Q: The target is a NUDIX domain-containing protein from Sporolactobacillus: MADYIKSIRKFVGHTPIILNTATGIVMDHGKLLLQERAGGGWCLPGGYLEYGESYSEACKRELLEDTGFNVKVVRPLGVFDKYFMEYANGDKLQNIGMLFWLNQLVDVCSVNKPRKLGGSNTLI
The starting binder is a nanobody: QVQLVESGGGSVQAGGSLRLSCAASGVTFSNLVMGWFRQAPGKQREFVAAIGRIDGSTYYADSVKGRFTITRDNAKNTMYLQMDSLKPEDTAVYYCNAIVFDSRFGFASYWGQGTQVTVSS

In silico complex, binder last:
Amino acid sequence: MADYIKSIRKFVGHTPIILNTATGIVMDHGKLLLQERAGGGWCLPGGYLEYGESYSEACKRELLEDTGFNVKVVRPLGVFDKYFMEYANGDKLQNIGMLFWLNQLVDVCSVNKPRKLGGSNTLI
Amino acid sequence: QVQLVESGGGSVQAGGSLRLSCAASGVTFSNLVMGWFRQAPGKQREFVAAIGRIDGSTYYADSVKGRFTITRDNAKNTMYLQMDSLKPEDTAVYYCNAIVFDSRFGFASYWGQGTQVTVSS
Repeated sequence: MADYIKSIRKFVGHTPIILNTATGIVMDHGKLLLQERAGGGWCLPGGYLEYGESYSEACKRELLEDTGFNVKVVRPLGVFDKYFMEYANGDKLQNIGMLFWLNQLVDVCSVNKPRKLGGSNTLI
Repeated sequence: QVQLVESGGGSVQAGGSLRLSCAASGVTFSNLVMGWFRQAPGKQREFVAAIGRIDGSTYYADSVKGRFTITRDNAKNTMYLQMDSLKPEDTAVYYCNAIVFDSRFGFASYWGQGTQVTVSS
């Protein structure tokens, strides 16, 4: 089911919910893939699980959407939990995040920009 | 605010050893994924080693595997890089890196100022 969060919010409003993220460390020729956030700062690519996804499936999808990289999961690095977010619209959640070590799968045809446009990506 | 401070760099003859330290502040150390990167003159920054939060899994660049050992001491909020059998090719500025969860931005990357390691022939 696409856009699980939007769907569930119709029923629960701003009530706190527990959501899952998958985030990845990608090394390319010894450089770490990071995304520049609005307002500055650099973070790892990733995003929320959709209904029906495993952590690894969500991680691969988010990496492709955010950065244009096709990736292979090498292994999980750990679960990071008990993190809380409140958005400007009043939505509240607890975030449970899985962090992966990833390898980039080089695809000659994927040198184009990622499907998720507007973000800034930089290897460091 | 997360701060990382490297120490323990210096000059050593080939075959020698050094131990680098990275002290972290402004964050609970047990929630960090930590690593070391290095940058040699005229080269791009490259990965050296990483250590995970939960199971202490370690990862090494092929060029240092078997010679370098990454460890962490959560009680001291410090990560270490033991560098043995040093080669002139290991000469670089070594940077500590931390991946820290930020509730506004997700996993954010923080860097230290670097410490110089010089290995003479």
Where do they meet?

A: Mostly on the target's strands. Structures and binding effects alike are computed here rather than measured. Numbering is sequential along each chain, with no antibody scheme.

The binder's CDR3 forms backbone hydrogen bonds with target W42 and L44, while its CDR2 meets target R75 through F80. Binder framework residues F37 and F47 cover a hydrophobic patch around target M27.

Q: What do the binder replacements S103L and F107Y do together?

A: In CDR3, S103 grazes target F84 and M85, while F107 rests against target T23, L44, F80 and L99 and makes the backbone bond to L44. The pair ranks worse than the start, which remains the parent sequence, the best design so far. No reliable pose emerges, and neither replacement can be blamed separately.

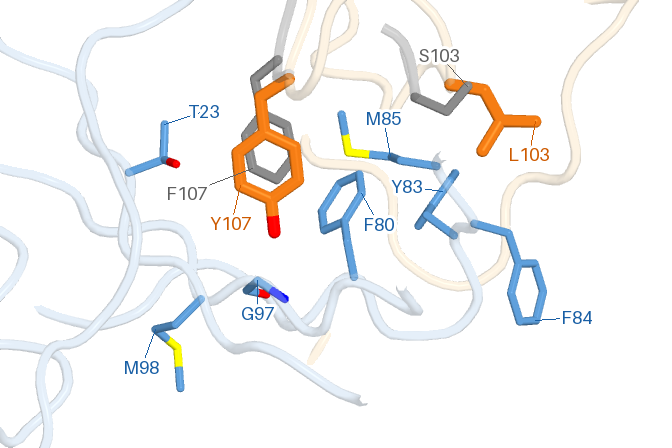
S103L and F107Y near target T23, F80, F84 and M85, with old side chains gray, new ones orange and target residues blue. Here and below, any dashes link polar atoms that lie close in one sampled model; the text goes by what most predictions agree on, which may be fewer bonds.

Q: And F107H alone?

A: This swaps the same phenyl ring for a smaller, more polar one. The variant is a poorer predicted binder. Its placement is uncertain, but histidine may cover that largely hydrophobic surface less well in this sequence.

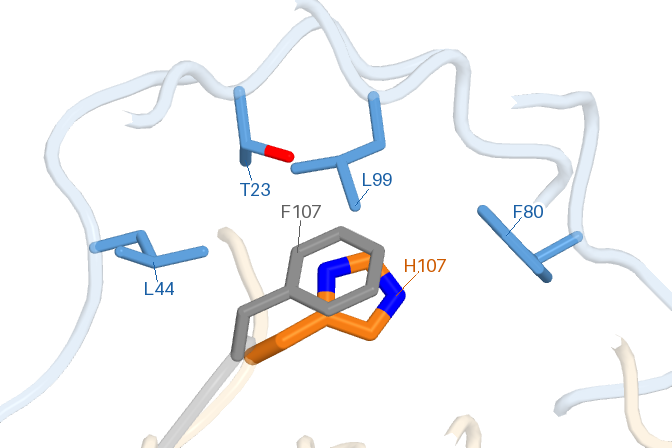
F107H beside target T23, L44, F80 and L99.

Q: What about A108P, next door?

A: Binder A108 only brushes target W42 and C43. Proline is predicted to be harmful. There is no dependable pose, though its ring could distort the backbone that pairs with the target on either side.

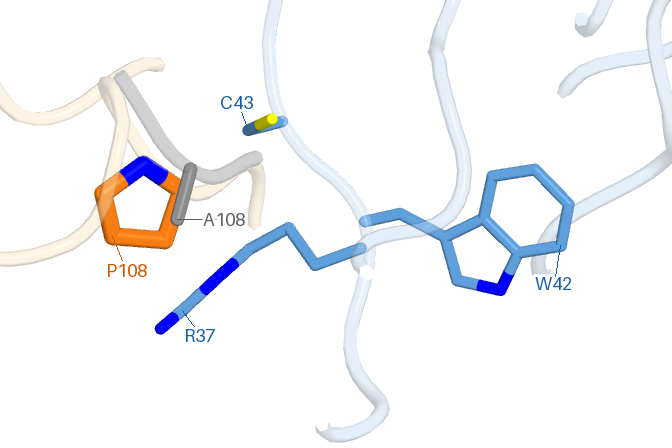
A108P with target R37, W42 and C43.

Q: How does N97Q fare?

A: N97, at the base of CDR3, has marginal contact with target L32. Glutamine comes out behind in the prediction. The complex is unsettled, and so faint a contact does not explain the loss.

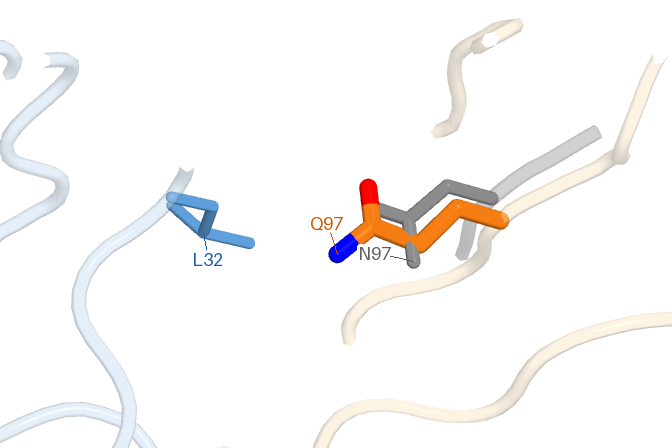
N97Q next to target L32.

Q: And V100A?

A: This CDR3 valine has no lasting contact with the target. The variant ranks better and becomes the parent sequence. Alanine has no steady partner either, but binder framework residue W111 now meets target I124. The benefit may be indirect, through how the loop settles.

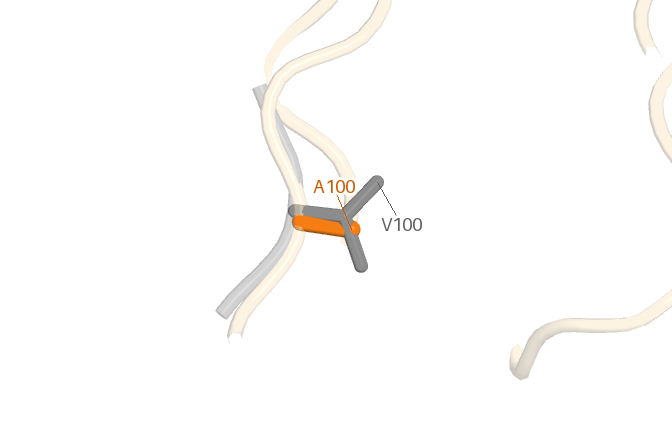
V100A, with no target residue near enough to draw.

Q: What happens with F105D?

A: In the parent sequence, F105 of CDR3 lies against target R37 and C43. Aspartate ranks far worse. No trustworthy pose results, and a negative charge near that arginine apparently cannot make up for lost nonpolar packing.

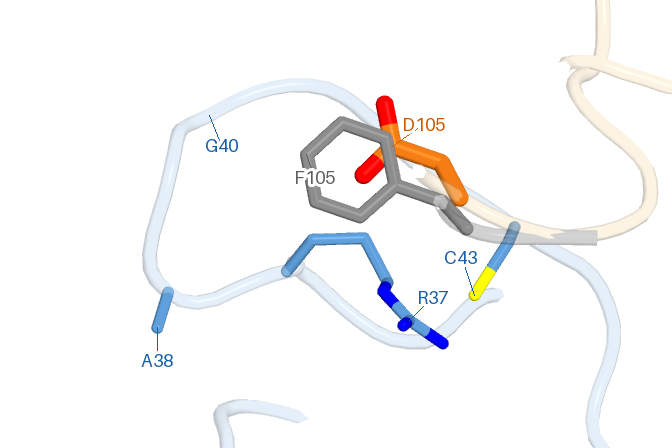
F105D among target R37, G40 and C43.

Q: What about S109E?

A: Binder S109 touches target L34 and bonds backbone to backbone with target W42. The variant is a much poorer predicted binder. Its geometry is unclear, but a long, charged side chain probably fits badly against these hydrophobic residues.

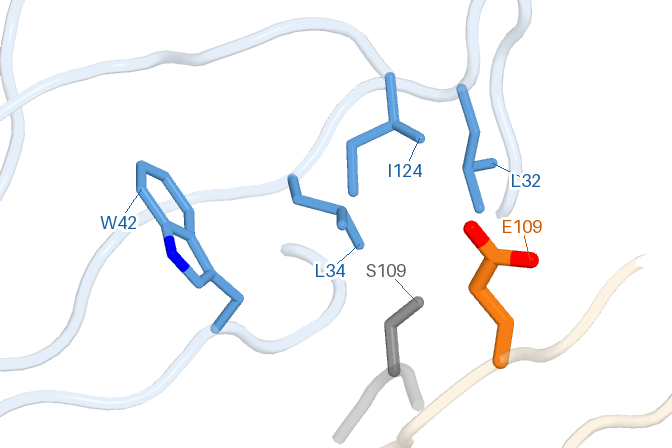
S109E with target L32, L34, W42 and I124.

Q: And a round combining N97S with R104W?

A: Both binder residues are peripheral, N97 skimming target L32 and R104 skimming target M85. Together the replacements come out far behind in the prediction. Without a credible pose or separate variants, the cause stays open.

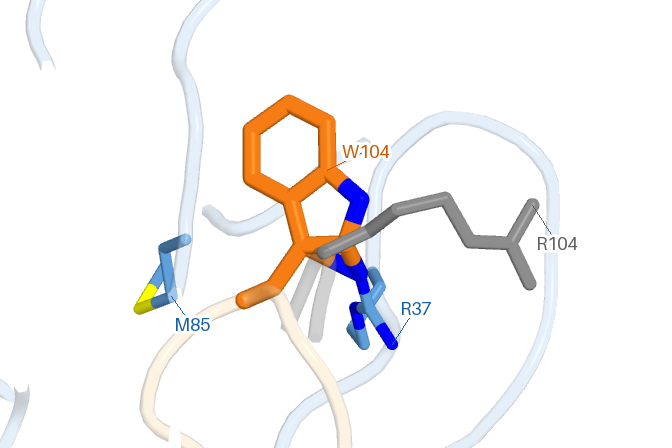
R104W near target R37 and M85.

Q: How does I99W do?

A: I99 in CDR3 nestles against target I25 and L44. Tryptophan is predicted to be very harmful. The binder cannot be placed reliably, perhaps because the indole is too bulky for a space that suits isoleucine.

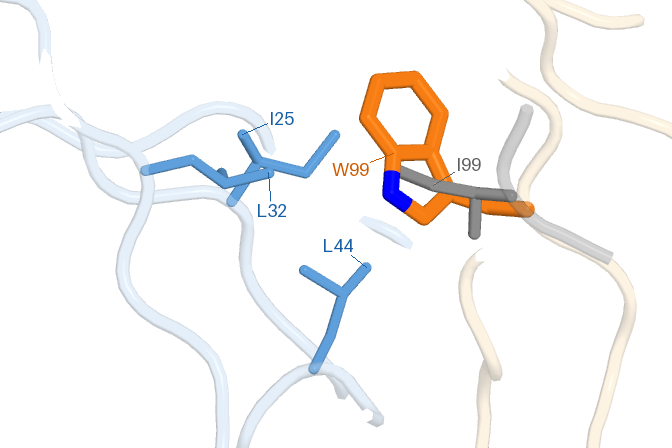
I99W beside target I25, L32 and L44.

Q: What does S109A do?

A: Again this is the serine beside target L34, backbone-bonded to target W42. The variant is a better predicted binder, so S109A joins V100A in the parent sequence. Alanine keeps both interactions. Dropping the hydroxyl probably suits the nonpolar surroundings, without glutamate's bulk or charge.

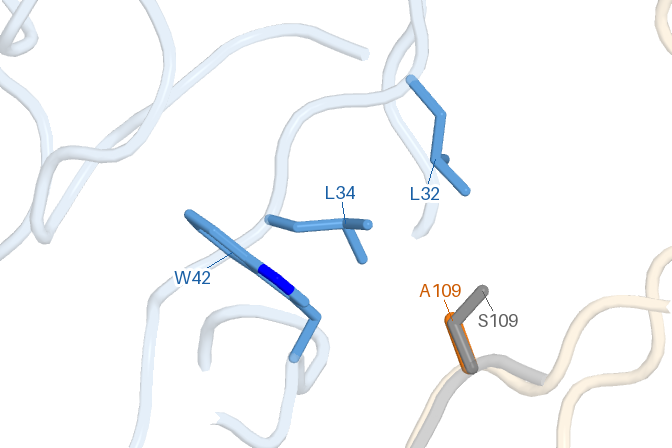
S109A with target L32, L34 and W42.

Q: What about F105I together with F107H?

A: Binder F105 leans on target R37 and C43, and binder F107 on target T23, L44 and F80. The combination is superior by the score, and both replacements are carried forward.

Binder I105 keeps the old partners and adds target G41, while H107 preserves the packing and the backbone bond. Elsewhere, binder R104 gains a hydrogen bond to the backbone of target G40, and binder S57 settles against target R75. F107H alone ranks worse in the starting sequence, so its effect may depend on its neighbours, or isoleucine may outweigh its cost. No round isolates F105I.

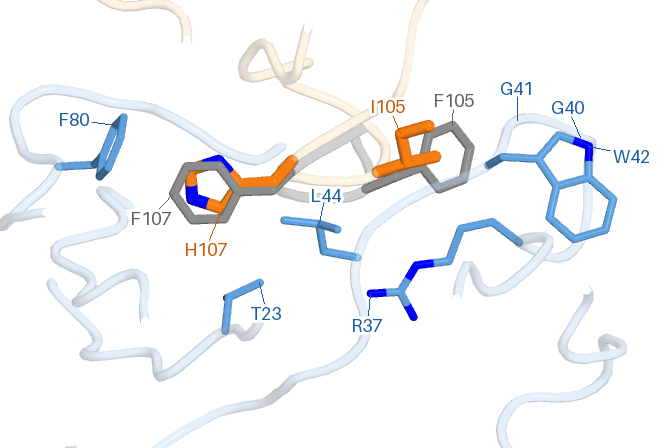
F105I and F107H among target T23, R37, G41, L44 and F80.

Q: And F101L with I105V?

A: In CDR3, F101 contacts target Y83, M85 and N95, and I105 contacts target R37, G41 and C43. This pair ranks far worse than the new parent sequence. No convincing pose is found. Shrinking both side chains plausibly removes useful packing.

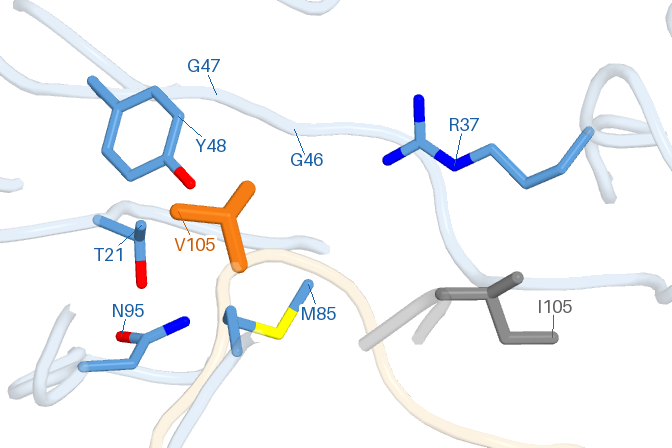
I105V, with the variant laid onto the earlier design's pose, near target R37, M85 and N95.

Q: How does S103Y fare?

A: Binder S103 lightly touches target F84, M85 and E86. Tyrosine is markedly inferior by the score. It gains a backbone hydrogen bond with target E86, but binder S57, R104 and I105 lose their contacts with target R75, G40 and C43, respectively. Accommodating the ring may pull the loop out of position.

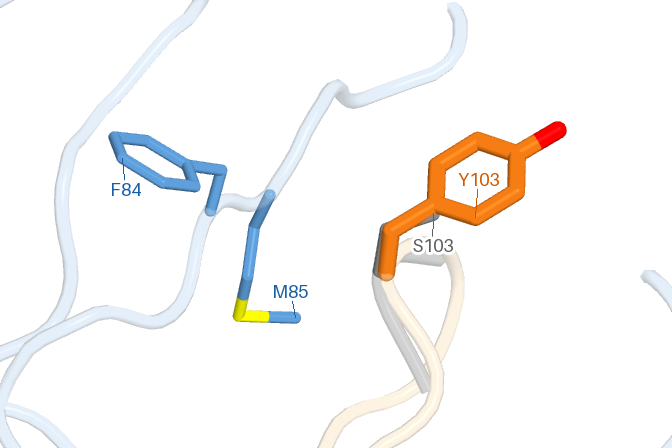
S103Y beside target F84 and M85.

Q: What about I105V by itself?

A: This trims a carbon from the isoleucine lying on target R37, G41 and C43. It comes out far behind in the prediction. Valine still touches target R37 and hydrogen-bonds to it through the backbone, but no longer reaches G41 or C43. Binder R104 also loses its bond to target G40. Side-chain reach seems to matter here.

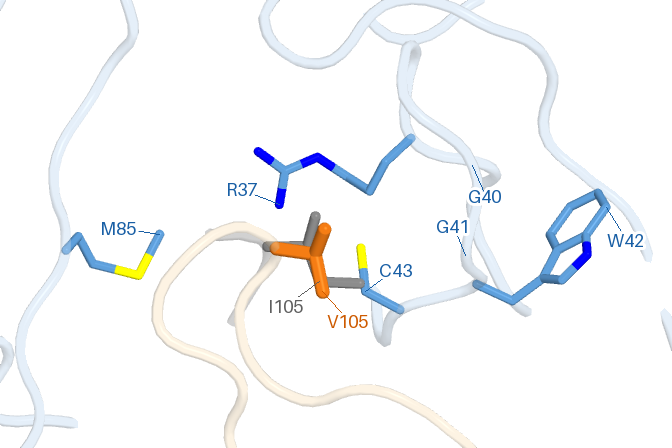
I105V among target R37, G40, G41 and C43.

Q: And D55R, in CDR2?

A: Binder D55 forms a salt bridge with target R75. Reversing the charge is predicted to be harmful. The new arginine finds no stable partner, and the likely cost is the lost bridge, possibly with repulsion between like charges.

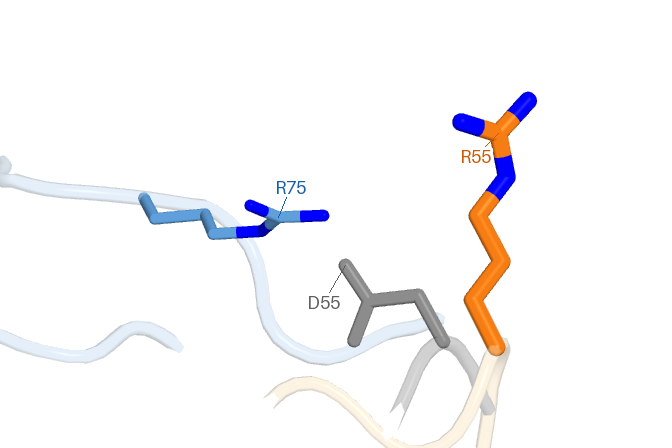
D55R near target R75.

Q: What do I105R and H107L do together?

A: Binder I105 sits on target R37, G41 and C43, and binder H107 on target T23, L44 and F80. The result is a far poorer predicted binder.

Arginine trades that packing for a backbone hydrogen bond to target R37. Leucine keeps the backbone bond to target L44 but packs only against T23 and F80. Although binder W111 gains target L32, binder N31, A50 and D55 lose their links to target Y83, W101 and R75, respectively. This suggests a wider shift, which cannot be assigned to either replacement.

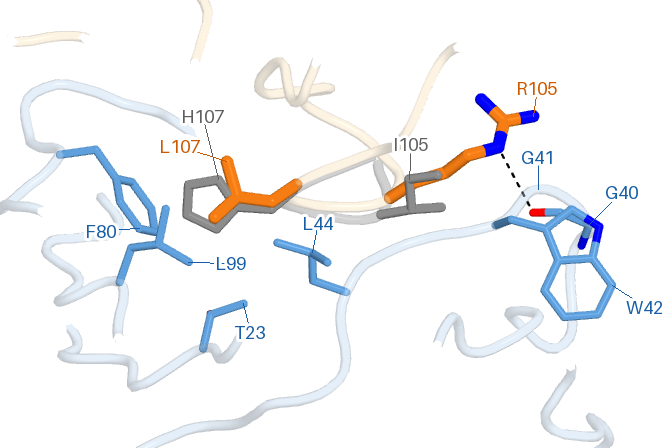
I105R and H107L with target T23, G41, L44 and F80.

Q: How about G106S?

A: This CDR3 glycine just grazes target M85. Serine ranks much worse. With no dependable pose, contacts offer little explanation, though the loop may need a backbone shape that glycine adopts more easily.

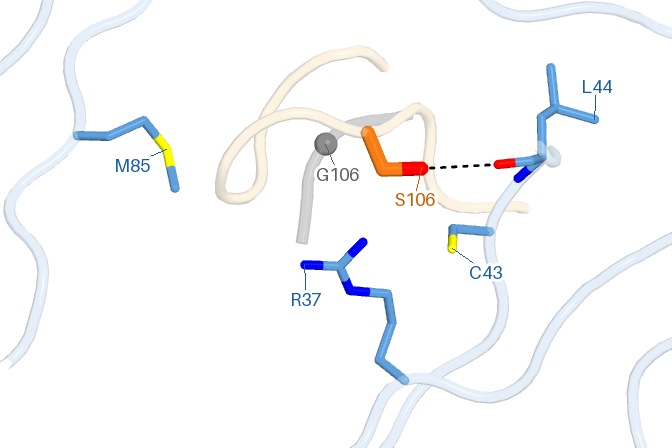
G106S near target R37, C43, L44 and M85.

Q: And S103W?

A: This is again the serine at the edge of target F84, M85 and E86. Tryptophan is inferior by the score. It makes only the same glancing contacts, while binder R104 loses target G40 and binder I105 loses target C43. As with tyrosine, bulk here seems to disturb the neighbouring residues.

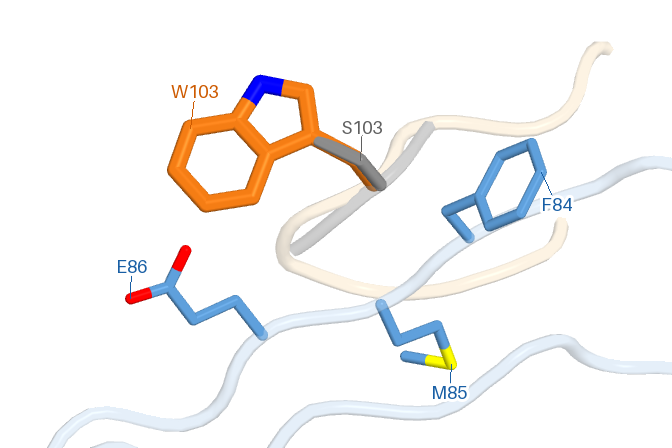
S103W beside target F84, M85 and E86.

Q: Which design is best overall?

A: The one carrying V100A, F105I, H107 in place of F107, and S109A: QVQLVESGGGSVQAGGSLRLSCAASGVTFSNLVMGWFRQAPGKQREFVAAIGRIDGSTYYADSVKGRFTITRDNAKNTMYLQMDSLKPEDTAVYYCNAIAFDSRIGHAAYWGQGTQVTVSS
It ranks far better than the start, and its predicted interface is of moderate confidence.

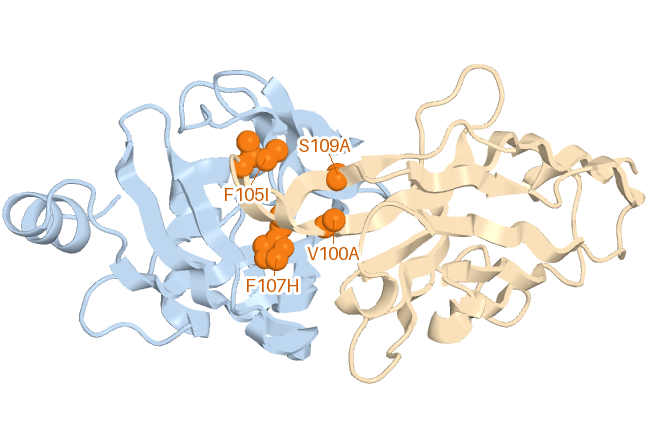
The whole final complex, with the target pale blue, the binder pale orange and side chains that differ from the start as orange spheres.

Q: So what does this target want from a binder?

A: The predictions favor a CDR3 whose backbone pairs with target L44 and W42 at binder positions 107 and 109, with closely fitted side chains around it. That means alanine at 109 against target L34, isoleucine at 99 against target L44, and isoleucine at 105 across target R37, G41 and C43. Histidine at 107 is supported only alongside that I105. Binder F101 supplies an aromatic ring against target Y83 and M85, though its contribution is never isolated.

Outside CDR3, they favor keeping the acidic binder D55 opposite target R75. Binder F37 and F47 cover the patch around target M27 in both the starting and final models, but are never varied.

They also favor small residues at binder positions 100, 103 and 106, despite little direct contact. They disfavor large aromatics at 99 or 103, charge or a shorter side chain at 105, proline at 108 and glutamate at 109.